Target: Schlafen AlbA-2 domain-containing protein, from the TACK group.

Target sequence: MIKLNKDDQCGIKMNAEELVRRISRGENLHTEFKENVENPESLAKSIVCFANTDGGQIIVGVSRNGEIIGVKDLDYLERLVDDVAFKCEPPVTVVVETVEIEGKKIVLVINVRSGLALTFIPSLIGPSG

Starting binder, a 63-residue minibinder: RYELYDKMSPKGKKQYIAKAKEFLKAIDAALKNDGDDPVKRKRLEAQKEAFEDFIDEHEAEEQ

The two are predicted to dock like this:
Amino acid sequence: MIKLNKDDQCGIKMNAEELVRRISRGENLHTEFKENVENPESLAKSIVCFANTDGGQIIVGVSRNGEIIGVKDLDYLERLVDDVAFKCEPPVTVVVETVEIEGKKIVLVINVRSGLALTFIPSLIGPSG
Amino acid sequence: RYELYDKMSPKGKKQYIAKAKEFLKAIDAALKNDGDDPVKRKRLEAQKEAFEDFIDEHEAEEQ
């Protein structure tokens, strides 16, 4: 048993001030905003693109204009990200961080590292069936 | 670390390059469809370059 209460103990991720600054700079070659994830295929395309290039961050809970909206179902989103990353060919290792902004809004940051091997999207990504 | 290509058999490497060429076609199609977002376009162009460089570097090994 490592810890009982990690929300109270340690904010070891990117701090909120740094994230807000990055968001204010807008999307770029290494930073993509997503308001939400409605389409797992769209998420897979973004992950694969970063894996095949120089890496980057997908910041979920932010509009295209940089407005911080927050995510609504963090547990579902985290599981979806893991599922999508695992289904890439080969699987992509991502590092997921959560950042609380203004004490109320949770933004999810998906860190995708560049790989040397080319990565492909599976032809079918889990449609609800 | 990802070293999947280097450890593939010669036949596996040929199939991998063929798959990369197919994916390159999908990237070109996406560039036609998403040309009005300059940031998305730059990301697709960077990905295209990565695939072209890989294919060029390794296609001679296939033969």

Every structure and binding effect below is computed, not measured; plausible as they are, they remain predictions.

## Trial 1: Y16R and V39A

By the model's reckoning, the candidate with Y16R and V39A is a weaker binder than the working design, which stays unchanged. Y16, on the binder's second helix, rests against target L118 and F120, and its side chain hydrogen-bonds to the backbone of L118. V39, on the third helix, sits against target E27 and N28. The model can't place the candidate reliably, so its new contacts can't be read. One likely factor is that arginine puts a charge where an aromatic ring met a largely nonpolar patch.

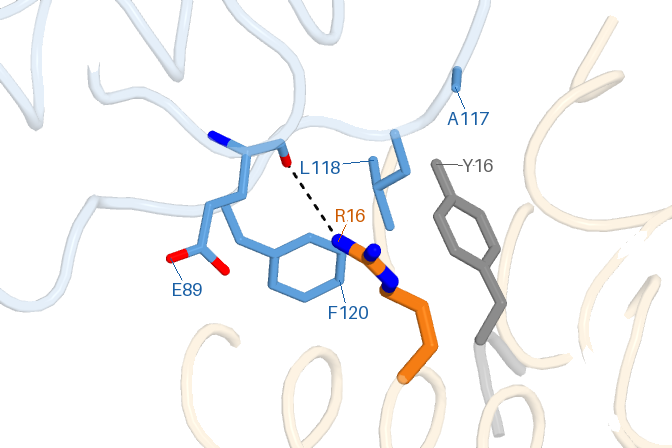
Close-up of Y16R, with the old side chain gray, the new one orange and target residues E89, A117, L118 and F120 blue. Throughout, dashed lines are the polar contacts of just the one model drawn; only those that persist from model to model count as bonds in the text.

## Trial 2: L4M and A30D

The predicted effect of L4M plus A30D on binding is positive, and both replacements carry forward. L4, on the first helix, touches target P90; M4 has no lasting contact. On the second helix, A30 reaches nothing, while D30 forms a salt bridge with target K45. The new pairing of opposite charges probably helps, though the two replacements aren't tested apart. Binder F23 also gains contact with target I121.

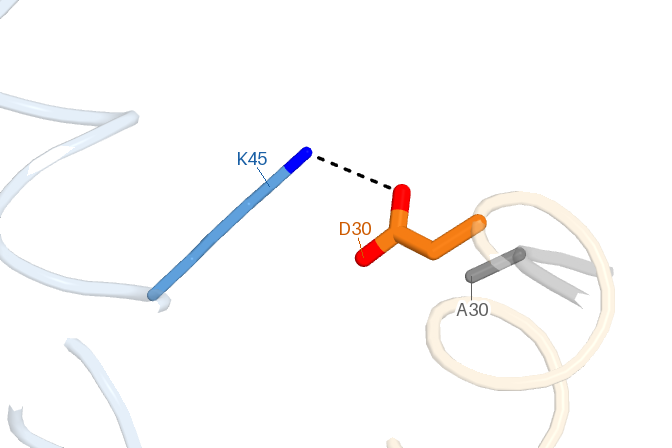
Close-up of A30D beside target K45.

## Trial 3: V39S and R43F

Put simply, V39S with R43F is predicted to make this binder stick to the target far less tightly, so neither is kept. Both sit on the third helix. V39 lies against target E27 and N28. R43 does more: a salt bridge with target E32, side-chain hydrogen bonds to the backbone of N28 and T31, and contact with L29 and F50. Phenylalanine can't replace that charge or hydrogen bonding, a probable part of the loss. The candidate has no dependable pose to show more.

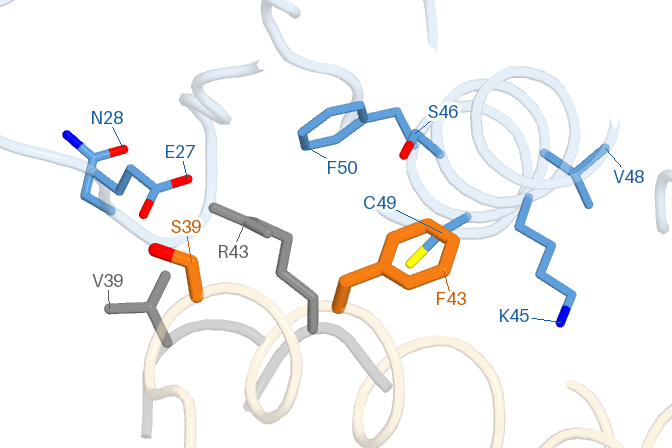
Close-up of R43F and V39S, the variant laid onto the earlier design's pose, with target residues E27, N28, K45, S46, V48, C49 and F50.

## Trial 4: M4E and A50N

By the model's reckoning, the candidate with M4E and A50N is a stronger binder than the working design, and both replacements are adopted. Position 4 makes no steady contact before or after. On the third helix, A50 only grazes target N52 and L118, whereas the N50 side chain hydrogen-bonds to the backbone of N52. That polar contact is the clearest visible gain, but M4E may also contribute.

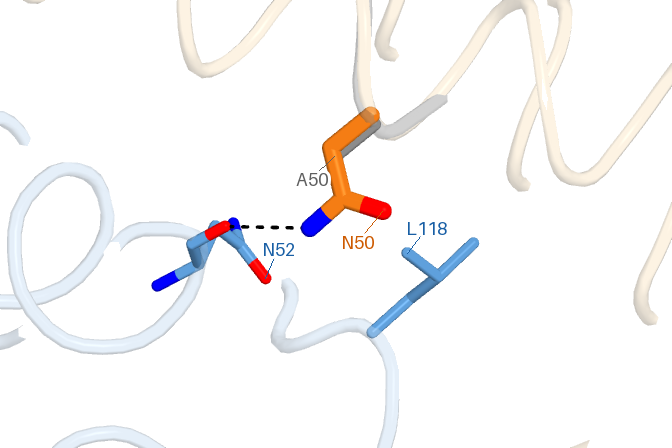
Close-up of A50N, with target residues N52 and L118.

## Trial 5: D30T and F54N

The predicted effect of D30T plus F54N on binding is negative, and the working design keeps D30 and F54. On the second helix, T30 loses the salt bridge to target K45 and touches nothing. Near the end of the third helix, N54 still meets target L118, as F54 does, but offers it a polar side chain. Losing the charge pair is a likely cause; the poorer match to leucine may add to it.

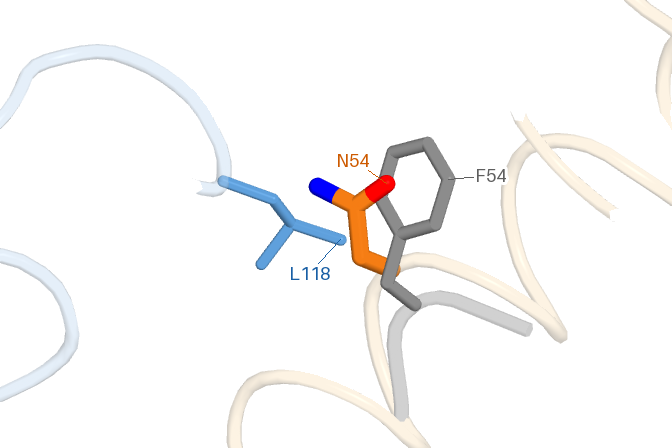
Close-up of F54N against target L118.

## Trial 6: A26V, L31I, G35A and K42Q

Put simply, A26V, L31I, G35A and K42Q together are predicted to make this binder stick to the target more tightly, and all four carry forward. V26, on the second helix, just brushes target K45. I31, on the same helix, and A35, in the following loop, touch no target residue, like their predecessors. On the third helix, Q42 settles against target L29, which K42 hardly met. An uncharged side chain may suit that leucine better, but nothing here separates the four. Binder D37 also gains contact with target R64.

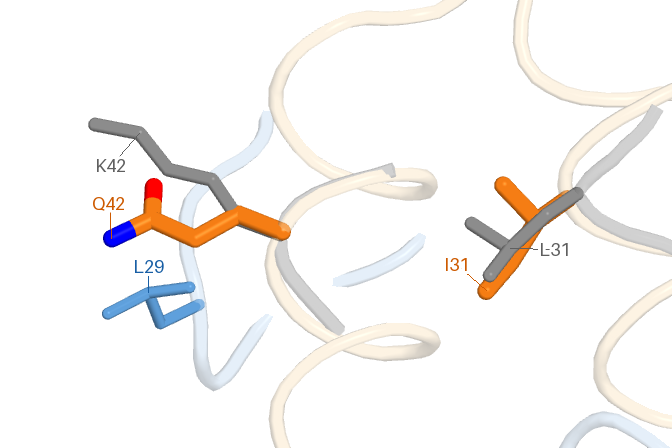
Close-up of K42Q and L31I, with target residue L29.

## Trial 7: Y16A, D30N, R43F and F51Y

By the model's reckoning, the candidate with Y16A, D30N, R43F and F51Y is a far weaker binder than the working design, which stands. Y16 covers target L118 and F120; D30 pairs with K45; R43 pairs with E32 and hydrogen-bonds to nearby backbone; F51, on the third helix, touches N52, L118 and F120. Two replacements remove charges that have opposite partners on the target, a probable source of much of the damage. Without a trustworthy pose, the shares can't be divided.

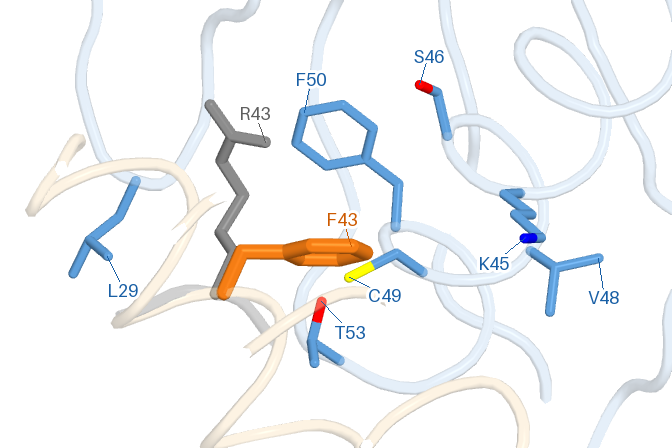
Close-up of R43F, the variant laid onto the earlier design's pose, with target residues L29, K45, S46, V48, C49, F50 and T53.

## Trial 8: Q42F and N50H

The predicted effect of Q42F plus N50H on binding is neutral, and the working design is left as it was. On the third helix, F42 keeps the contact with target L29. H50 gives up the hydrogen bond to the backbone of N52 but rests against N52 and L118. Elsewhere, D37 loses contact with target R64, and R43 loses its bond to the backbone of T31. The gains and losses may roughly cancel.

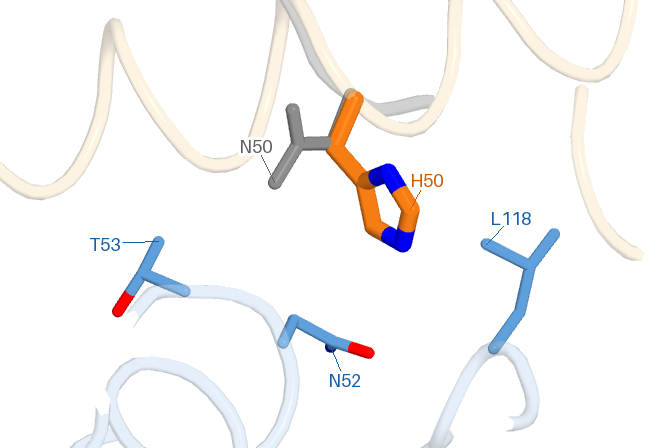
Close-up of N50H, with target residues N52, T53 and L118.

## Trial 9: Y2F and D30R

Put simply, Y2F with D30R is predicted to make this binder stick to the target far less tightly, and neither is retained. Y2, in the loop at the binder's start, touches target A117; F2 makes no steady contact. D30 pairs with target K45, but R30 brings positive charge close to both K45 and K34, even as it forms a salt bridge with E32. Like charges may help explain the shift in pose, in which K19 loses its salt bridge with target E89, and Y16 and A20 leave F120.

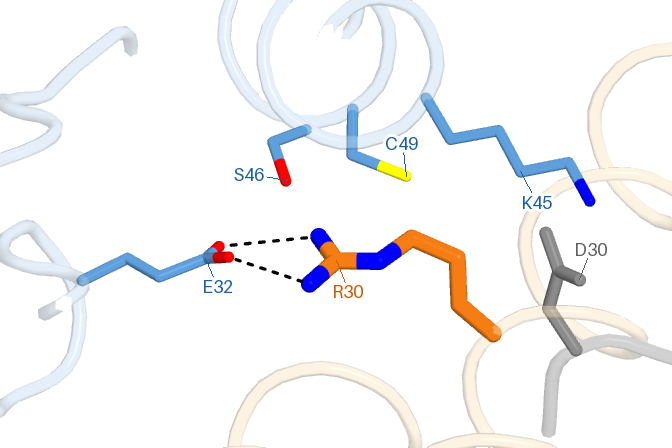
Close-up of D30R, with target residues E32, K45, S46 and C49.

## Trial 10: Y16H and Q47K

By the model's reckoning, the candidate with Y16H and Q47K is a far weaker binder than the working design, which remains in place. H16 keeps all of Y16's listed contacts with target L118 and F120. On the third helix, Q47 hydrogen-bonds to target N52 and touches C49; K47 keeps only C49. That lost bond is a plausible contributor, but it seems small for so large a drop, particularly as E3 and E4 gain backbone pairing with target L116.

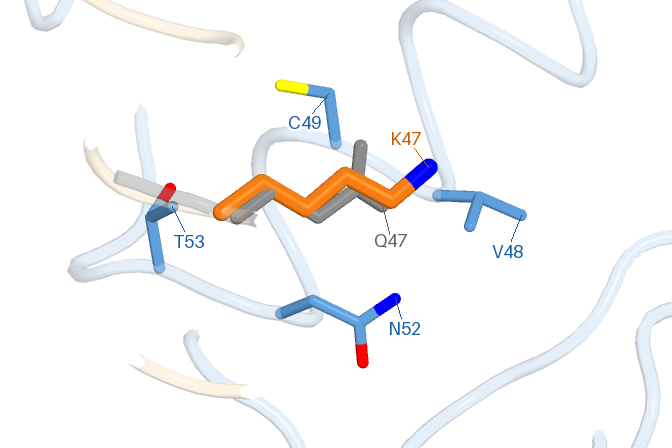
Close-up of Q47K, with target residues V48, C49, N52 and T53.

## Trial 11: Y2W and F51E

The predicted effect of Y2W plus F51E on binding is strongly negative, and the working design doesn't change. W2 keeps target A117 and adds L118. E51 keeps L118 but loses N52 and F120. Placing a negative charge where an aromatic ring met nonpolar side chains is the likelier fault, though the pair isn't separated. R43 and Q47 also lose hydrogen bonds, to the backbone of L29 and to N52.

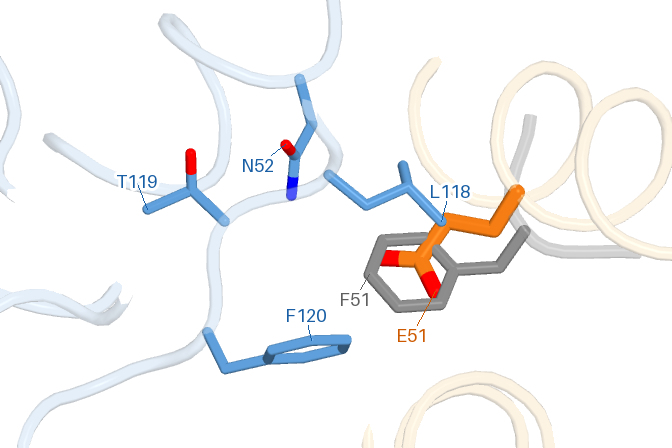
Close-up of F51E, with target residues N52, L118, T119 and F120.

## Trial 12: Y16Q and F54V

Put simply, Y16Q with F54V is predicted to make this binder stick to the target far more tightly, and both join the working design. Q16 drops the hydrogen bond to the backbone of L118 and merely skims L118 and F120. V54 still rests on L118 with a smaller nonpolar side chain. Y2 now reaches target N52 and L116, and hydrogen-bonds to the backbone of N52. Y2's new contacts may help, but these changes don't fully explain so large a gain.

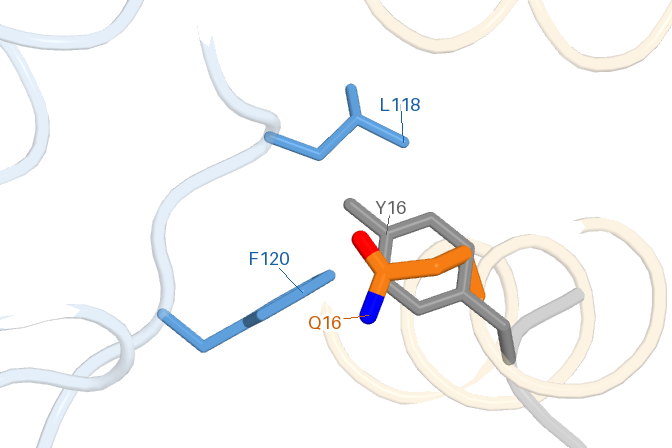
Close-up of Y16Q, with target residues L118 and F120.

## Trial 13: R1E and A20S

By the model's reckoning, the candidate with R1E and A20S is a far weaker binder than the working design, which keeps R1 and A20. In the opening loop, R1 forms a salt bridge with target D54 and hydrogen-bonds to the backbone of T53. E1 makes no steady contact, and its negative charge is a poor match for D54, probably a major part of the loss. S20, on the second helix, only grazes L118 and F120. Y2 also leaves N52 and L116 for P90.

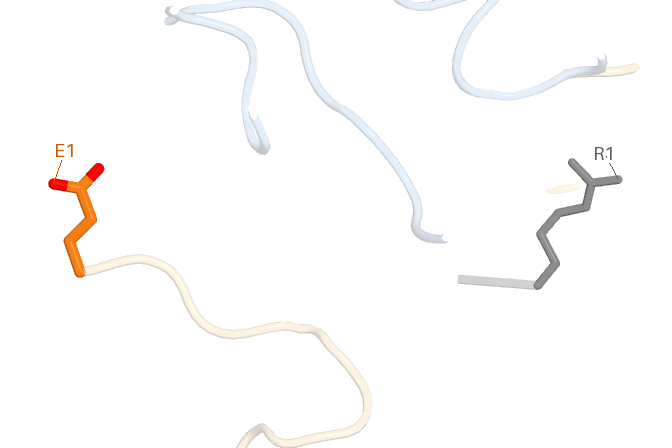
Close-up of R1E, the old binder laid onto the new pose, with no target residue close enough to be drawn.

## Trial 14: A20L and D37G

The predicted effect of A20L plus D37G on binding is neutral, and neither replacement is taken up. L20 rests more fully against target L118 and F120. In the loop before the third helix, G37 loses D37's salt bridge with R64, but also removes a negative charge near target E27. K40 gains a salt bridge with E32, while Y2 leaves A117 and F51 leaves F120. These changes may balance out.

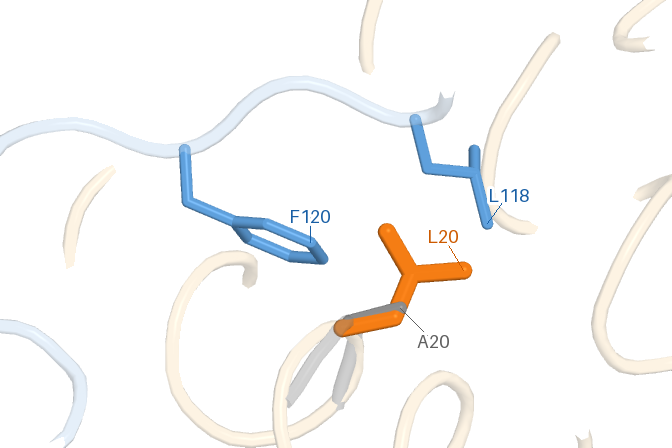
Close-up of A20L, with target residues L118 and F120.

## Trial 15: A20D, V39K, F51W and V54A

Put simply, A20D, V39K, F51W and V54A together are predicted to make this binder stick to the target far less tightly, so the working design holds. A20 lies near F120, V39 against E27 and N28, F51 against N52, L118 and F120, and V54 against L118. D20 would bring charge to a nonpolar patch, one possible cause. The candidate's pose is too uncertain to apportion the loss.

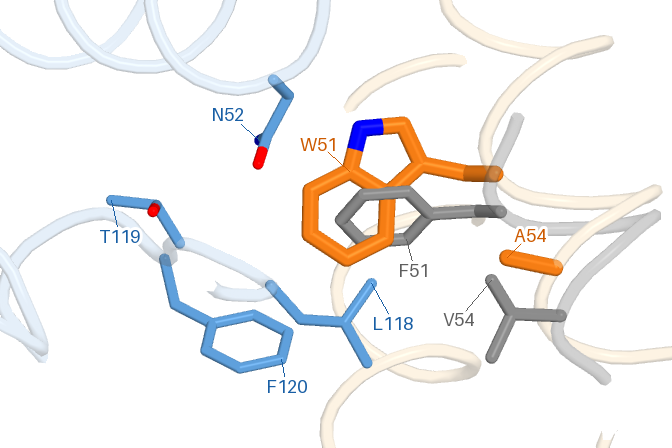
Close-up of F51W and V54A, the variant laid onto the earlier design's pose, with target residues N52, L118, T119 and F120.

## Trial 16: R43M and Q47F

By the model's reckoning, the candidate with R43M and Q47F is a weaker binder than the working design, which is kept. M43 still touches target L29, C49 and F50 but loses the salt bridge with E32 and the backbone hydrogen bonds. F47 covers V48, C49 and N52 without Q47's hydrogen bond to N52. Nonpolar contact apparently doesn't make up for the lost polar bonds.

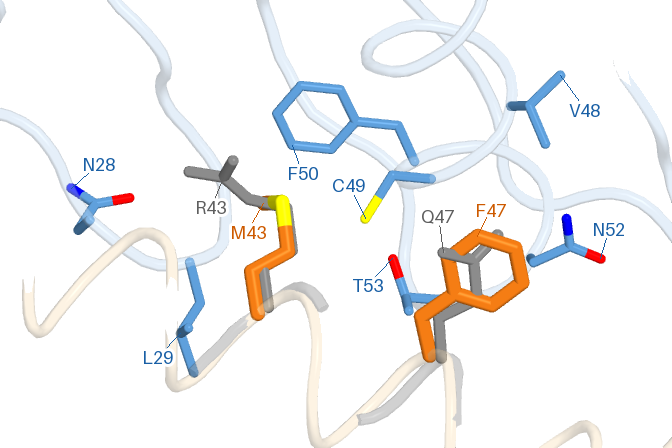
Close-up of R43M and Q47F, with target residues N28, L29, V48, C49, F50, N52 and T53.

## The resulting design

The best design is the one reached with Y16Q and F54V, predicted to bind far more strongly than the starting binder.

Final binder sequence: RYEEYDKMSPKGKKQQIAKAKEFLKVIDADIKNDADDPVKRQRLEAQKENFEDVIDEHEAEEQ

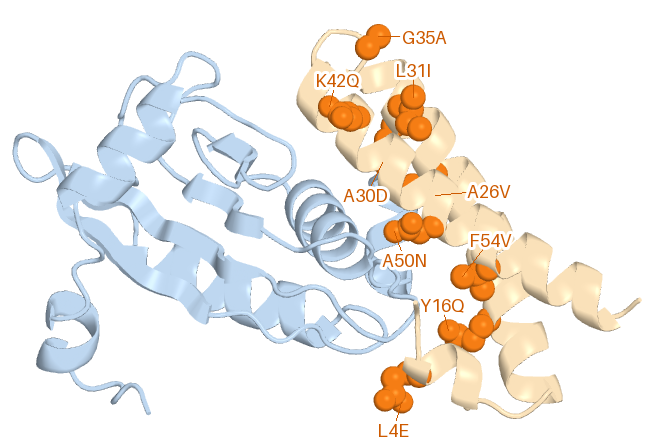
The whole final complex, with the target pale blue, the binder pale orange and the side chains that differ from the start shown as orange spheres.

## What this target wants from a binder

The predictions favor charges matched to the target's own. Position 43 wants arginine, for E32 and the nearby backbone; phenylalanine and methionine both accompany losses. Position 30 wants aspartate facing K45; threonine, asparagine and arginine all fare worse in combination. Position 1 favors arginine near D54, and glutamate is best avoided. D37's pairing with R64 looks less critical, since glycine came out level alongside A20L.

Around L118 and F120, the predictions favor keeping phenylalanine at 51; tyrosine, glutamate and tryptophan all appear in much weaker candidates. Position 54 suits a nonpolar side chain, with valine in the best design, while asparagine and alanine appear in losing sets. Position 20 tolerates leucine, but aspartate is a risk. Glutamine at 16 belongs to the best design, for reasons its contacts leave unclear.

Near N52, glutamine at 47 and asparagine at 50 supply useful hydrogen bonds, though histidine at 50 came out level alongside Q42F. Tyrosine at 2 and valine at 39 are the safer choices, as every replacement tried there lost. Most of these replacements were tested in groups, so the advice about single positions remains tentative.